# Fitting an antibody to a Thermonema DUF2007 protein

The antibody Fv covers three features of this DUF2007 domain-containing protein from Thermonema: a helix with aliphatic and basic side chains, a short strand, and a hydrophobic loop. Nothing here has been assayed; structures and binding effects alike are model predictions.

Target: MQWQTVYQTPYPHRAGIVQQILLERGIQSVILDKKDSMYGLWGELEVQVHPMDVIRALKIVRYEISFEQSDEESL

Starting antibody: VH: QVQLVQSGAEVRKPGASVKVSCKASGDFILLHTFSWVRQAPGQGLEWMGSIAAVQDMTAYAQKFQGRVTITADESTSTAYMELSSLRSEDTAIYYCARHELFGPYFDSWGKGTLVTVSS VL: DIQMTQSPSTLSASIGDRVTITCRASEGKSSTLAWYQQKPGKAPKLLIYKTSTLQSGAPSRFSGSGSGTDFTLTISSLQPDDFATYYCQQAGKGSLTFGGGTKLEIK

Numbering is sequential along each chain. Antibody residues are marked heavy or light; all others are the target's. Each trial modifies the template, the best design so far.

## Trial 1

Heavy valine 54 to glutamate, heavy leucine 101 to tyrosine and light leucine 96 to alanine replace residues touching Leu58/Val61, Thr5/Leu58 (faintly) and Leu41, respectively. Predicted binding deteriorates sharply. No reliable pose emerges; burying a carboxylate against the helix is one plausible cause.

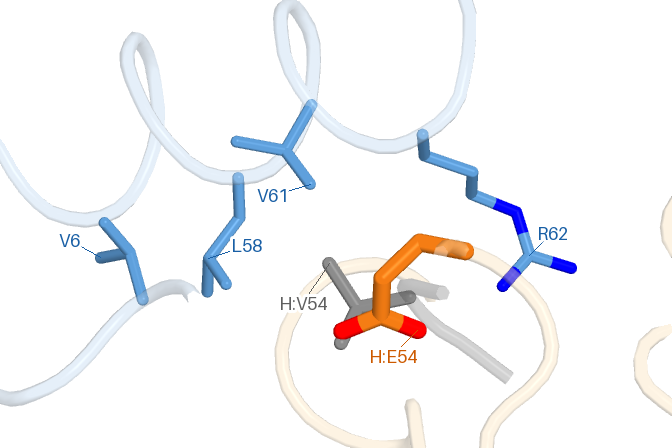
Heavy valine 54 to glutamate (old gray, new orange), with target Val6, Leu58, Val61 and Arg62 in blue. Dashes in these pictures mark polar contacts in a single prediction; the text counts only contacts that most of the models share.

## Trial 2

Heavy phenylalanine 28 to glutamate, heavy alanine 59 to isoleucine and light glycine 92 to alanine alter contacts with Ile55/Lys59, Leu41/Trp42 and, marginally, Tyr39. This form is predicted to match the template, which stays. Heavy Glu28 leaves the helix while heavy Ile59 holds the loop, suggesting the phenylalanine is dispensable.

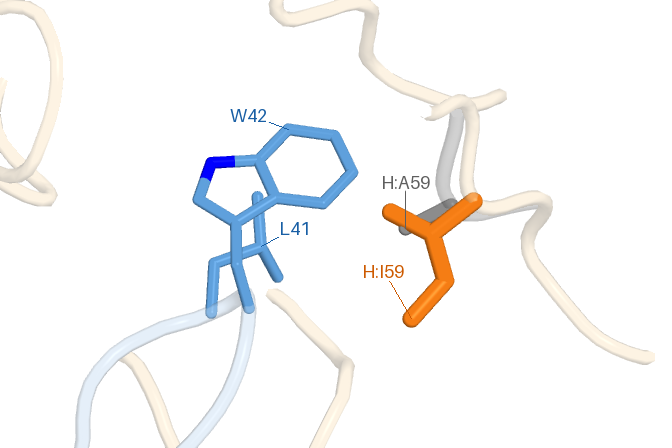
Heavy alanine 59 to isoleucine, with Leu41 and Trp42.

## Trial 3

Heavy phenylalanine 28 to methionine and heavy alanine 59 to aspartate revisit those helix and loop contacts; light serine 31 to arginine replaces a residue grazing Ser37. I'd call this a big loser for predicted binding. The pose is uncertain, perhaps because aspartate suits Leu41 and Trp42 less than nonpolar alanine or isoleucine does.

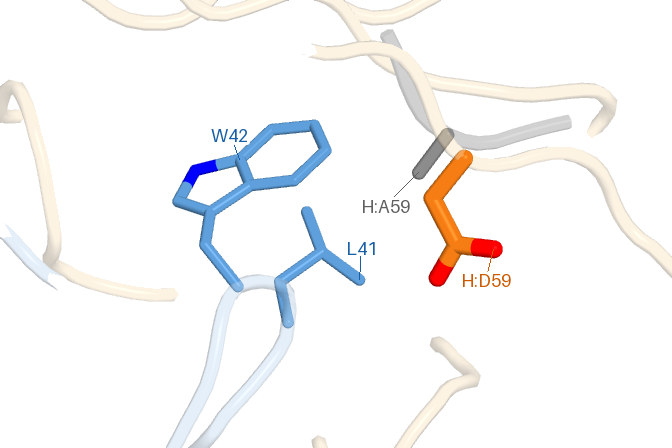
Heavy alanine 59 to aspartate, with Leu41 and Trp42.

## Trial 4

Heavy phenylalanine 28 to methionine recurs, with heavy leucine 30 to isoleucine at Leu58/Arg62 and heavy alanine 52 to proline at Trp42. Modelled binding deteriorates. Methionine keeps only Ile55, isoleucine trades Arg62 for Lys59, and heavy Leu31 loses Leu58, suggesting a poorer fit along the helix.

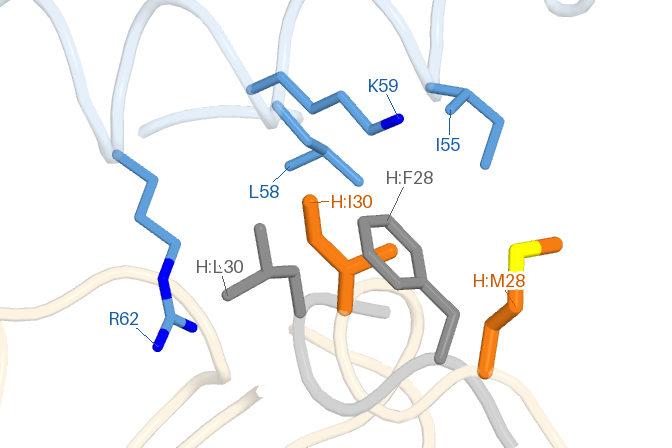
Heavy leucine 30 to isoleucine and phenylalanine 28 to methionine, with Ile55, Leu58, Lys59 and Arg62.

## Trial 5

The heavy substitutions leucine 31 to asparagine, threonine 33 to asparagine and leucine 101 to glutamine affect contacts with Ile55/Leu58, Trp42 and, faintly, Thr5/Leu58. This form is predicted to perform far worse than the template. Neither asparagine holds a contact; amides probably suit these greasy surfaces poorly.

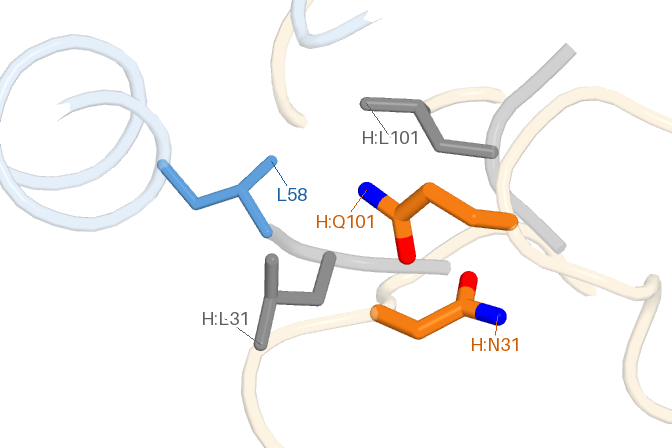
Heavy leucine 31 to asparagine and leucine 101 to glutamine near Leu58, with the old antibody superposed on the new pose.

## Trial 6

Heavy leucine 30 to glutamine, heavy threonine 58 to isoleucine and light serine 31 to threonine change residues that respectively cover Leu58/Arg62, hydrogen-bond to Trp42 through the backbone, and graze Ser37. I'd call this a major predicted loser. Glutamine only skims the helix and the hydrogen bond disappears; either could matter.

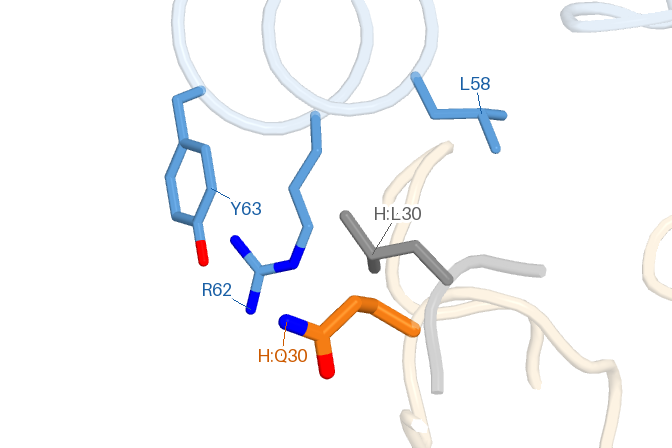
Heavy leucine 30 to glutamine, with Leu58, Arg62 and Tyr63.

## Trial 7

Heavy threonine 33 to serine trims a Trp42 contact; light alanine 91 to glycine and light glycine 92 to serine change neighbours of Tyr39. Computed binding remains comparable, so the template stays. All three touch only faintly, but a new backbone hydrogen bond between light Gly94 and Leu41 may compensate.

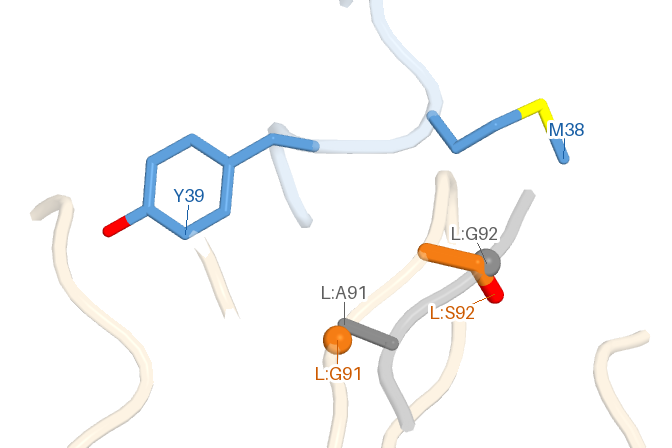
Light glycine 92 to serine and alanine 91 to glycine, with Met38 and Tyr39.

## Trial 8

Heavy aspartate 56 to arginine replaces a residue grazing Arg62; light threonine 32 to leucine and light glycine 92 to leucine alter firm and faint Tyr39 contacts. Predicted performance is on a par with the template, which stays. Light Leu32 keeps Tyr39, while heavy Arg56 lies against Arg62, where packing may offset repulsion.

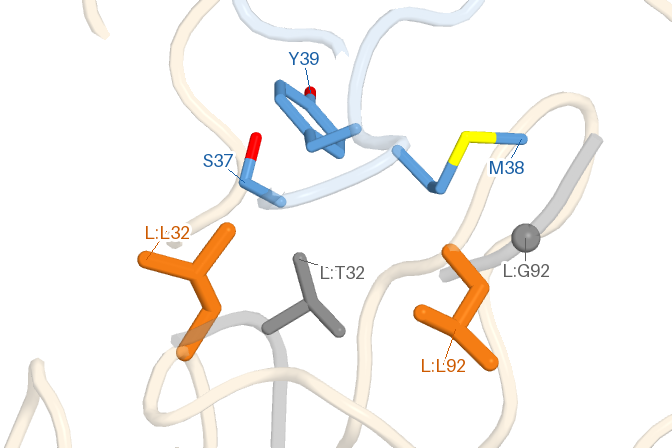
Light glycine 92 and threonine 32 to leucine, with Ser37, Met38 and Tyr39.

## Trial 9

Heavy leucine 31 to valine, heavy threonine 58 to aspartate and light glycine 94 to glutamate affect Ile55/Leu58 packing, the backbone bond to Trp42 and a slight Leu41 contact. I'd call this a loser for modelled binding. Valine misses Ile55, the bond goes, and light Leu96 releases Leu41, plausibly loosening both helix and loop contacts.

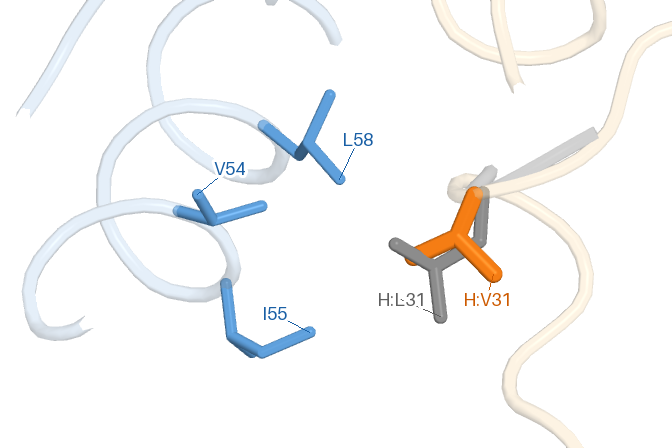
Heavy leucine 31 to valine, with target Val54, Ile55 and Leu58.

## Trial 10

Heavy alanine 52 to glutamine changes a Trp42 contact; heavy leucine 101 to alanine and light glycine 92 to serine replace residues skimming Thr5/Leu58 and Tyr39. Predicted binding improves, and all three carry forward. Glutamine rests on Trp42, heavy Thr33 gains a hydrogen bond there, and heavy Phe28 reaches Leu58. Better seating of the tryptophan may contribute, though no substitution is isolated.

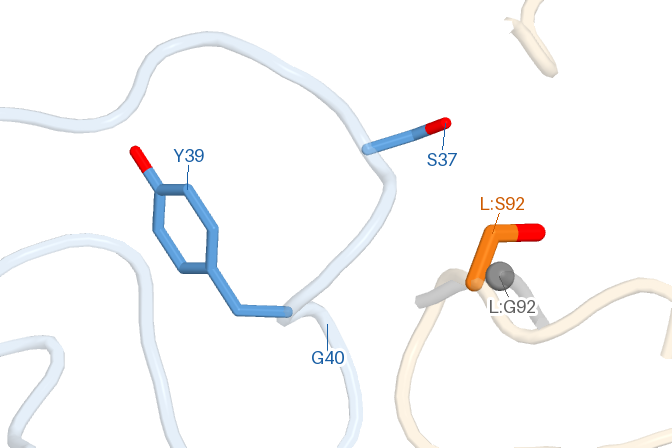
Light glycine 92 to serine, with Ser37, Tyr39 and Gly40.

## Trial 11

Heavy leucine 30 to isoleucine, at Arg62, accompanies light alanine 91 to glutamine and light serine 92 to threonine, at positions grazing Met38 and Gly40. This form is expected to perform worse than the template. Glutamine hydrogen-bonds to the Tyr39 backbone, but heavy Phe28 loses helix contacts and heavy Thr33 its Trp42 bond, perhaps outweighing that gain.

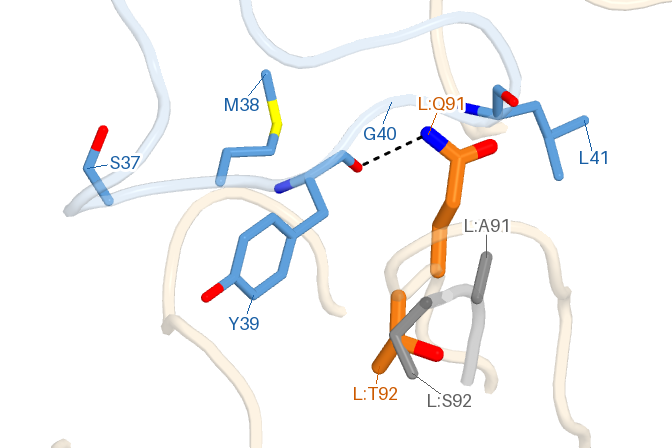
Light alanine 91 to glutamine and serine 92 to threonine, with Ser37 through Leu41.

## Trial 12

Heavy threonine 33 to serine and heavy alanine 53 to proline replace hydrogen-bond partners of Trp42 and Arg62; light serine 31 to lysine changes a residue brushing Asp36/Ser37. I'd call this a predicted winner, and it becomes the template. Serine loses its bond, proline keeps the backbone one, and heavy Phe102 gains Tyr7 and Leu58. Proline may stiffen its loop, and lysine may complement Asp36.

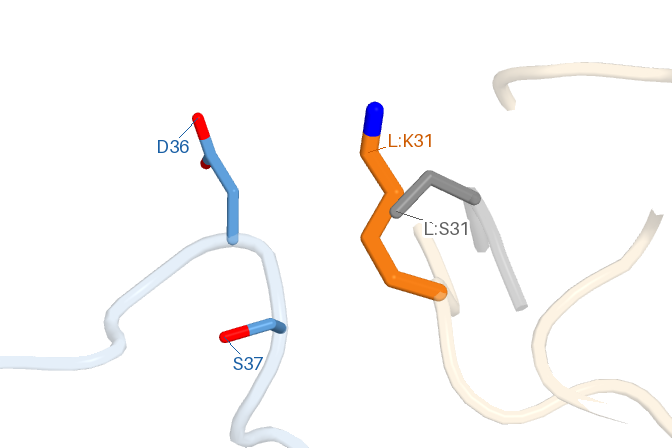
Light serine 31 to lysine, with Asp36 and Ser37.

## Trial 13

The heavy substitutions glutamine 52 to tyrosine, methionine 57 to tryptophan and threonine 58 to histidine replace residues touching Trp42, the last only faintly. Computed binding deteriorates greatly. The pose shifts toward Gln69 and Glu73, and Arg62 loses its bonds to heavy Pro53 and heavy Glu74. Three rings probably overcrowd the site.

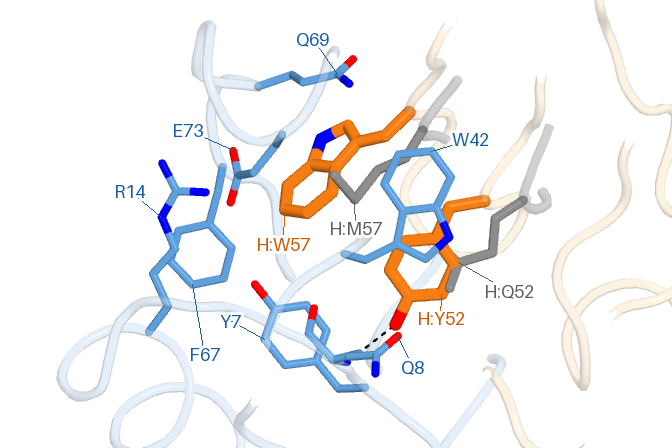
Heavy methionine 57 to tryptophan and glutamine 52 to tyrosine, with Gln8, Trp42, Gln69 and Glu73.

## Trial 14

Heavy glutamine 55 to threonine and heavy phenylalanine 102 to asparagine alter contacts with Tyr7/Gln8 and with Thr5–Gln8 plus Leu58; light serine 92 to methionine changes a residue skirting Tyr39–Leu41. Predicted performance falls far below the template's. Threonine loses the Gln8 backbone bond and asparagine leaves the strand, which likely explains the drop.

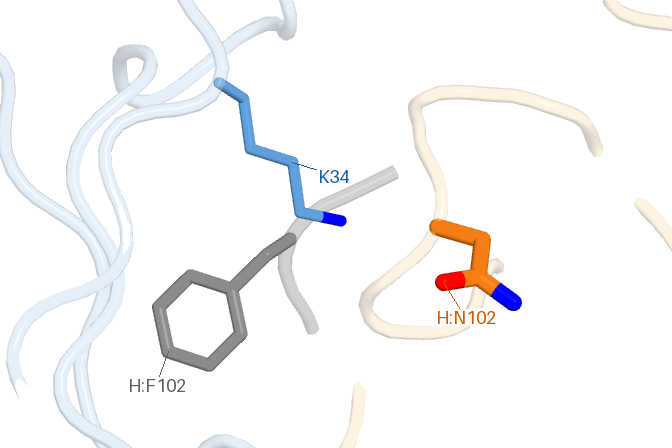
Heavy phenylalanine 102 to asparagine, with Lys34 and the old antibody superposed on the new pose.

## Trial 15

The heavy substitutions phenylalanine 28 to tryptophan, serine 33 to tyrosine and methionine 57 to tyrosine enlarge one residue on Ile55/Lys59 and two beside Trp42. I'd call this a big loser for expected binding. Every ring finds contacts, but heavy Leu30, Leu31 and Phe102 lose target Leu58, Ile55 and Tyr7 respectively, suggesting that bulk displaces existing packing.

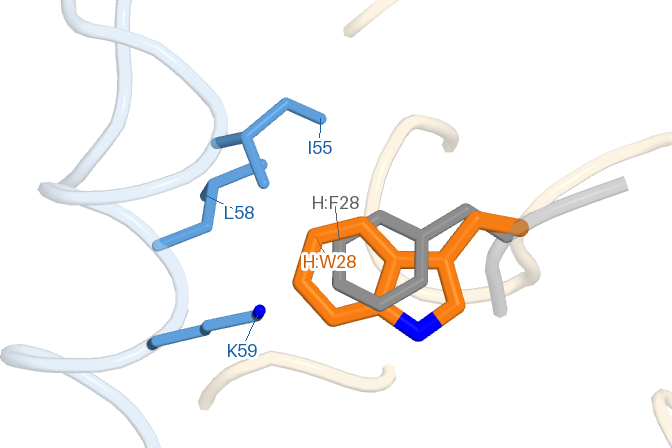
Heavy phenylalanine 28 to tryptophan, with Ile55, Leu58 and Lys59.

## Trial 16

Heavy isoleucine 29 to valine, heavy aspartate 107 to glutamate and light lysine 29 to isoleucine change residues without lasting target contacts. Predicted binding improves, and all three are kept. Valine meets Arg62 and isoleucine brushes Asp36, while heavy Phe28 leaves the helix. These contacts do not clearly explain the gain.

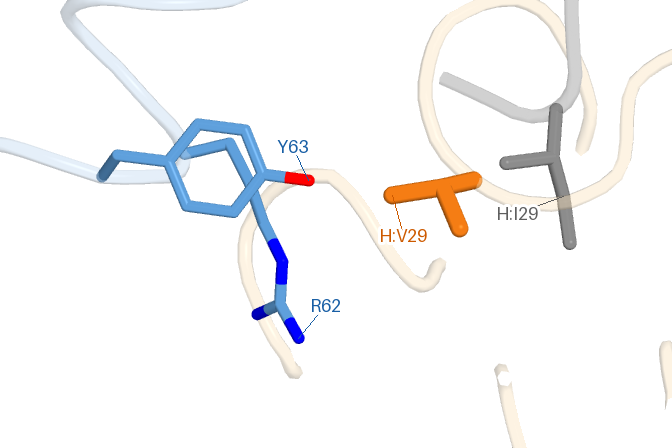
Heavy isoleucine 29 to valine, with Arg62 and Tyr63.

## What the target wants

The best design combines trials 10, 12 and 16 and is predicted to bind far better than the start.

Final antibody: VH: QVQLVQSGAEVRKPGASVKVSCKASGDFVLLHSFSWVRQAPGQGLEWMGSIQPVQDMTAYAQKFQGRVTITADESTSTAYMELSSLRSEDTAIYYCARHEAFGPYFESWGKGTLVTVSS VL: DIQMTQSPSTLSASIGDRVTITCRASEGISKTLAWYQQKPGKAPKLLIYKTSTLQSGAPSRFSGSGSGTDFTLTISSLQPDDFATYYCQQASKGSLTFGGGTKLEIK

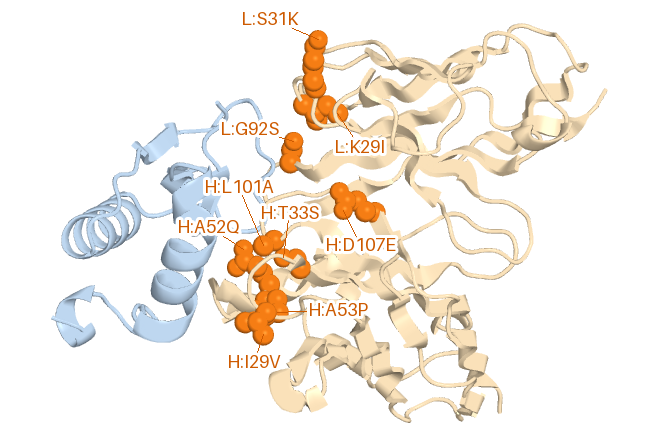
The final complex, with the target pale blue, the antibody pale orange and substituted side chains as orange spheres.

On the helix, the predictions favor aliphatic side chains: heavy Leu30, Leu31 and Val54 together cover target Ile55 and Leu58. Arg62 takes packing from heavy Val29, a backbone hydrogen bond from heavy Pro53 and a salt bridge from heavy Glu74. On the strand, they favor the aromatic heavy Phe102 across Thr5–Gln8, with heavy Gln55 reaching the Gln8 backbone.

In the loop, Trp42 is modelled among small or flexible residues, heavy Ser50, Gln52, Met57 and Ala59, while target Leu41 meets the hydrophobic heavy Trp47 and light Leu96. Heavy position 28 and light position 92 appear more tolerant.

The predictions disfavor acids at heavy 54 or 59, amides at heavy 30, 31 or 102, and several new rings around Trp42. Because the substitutions come in groups, each of these preferences remains an inference.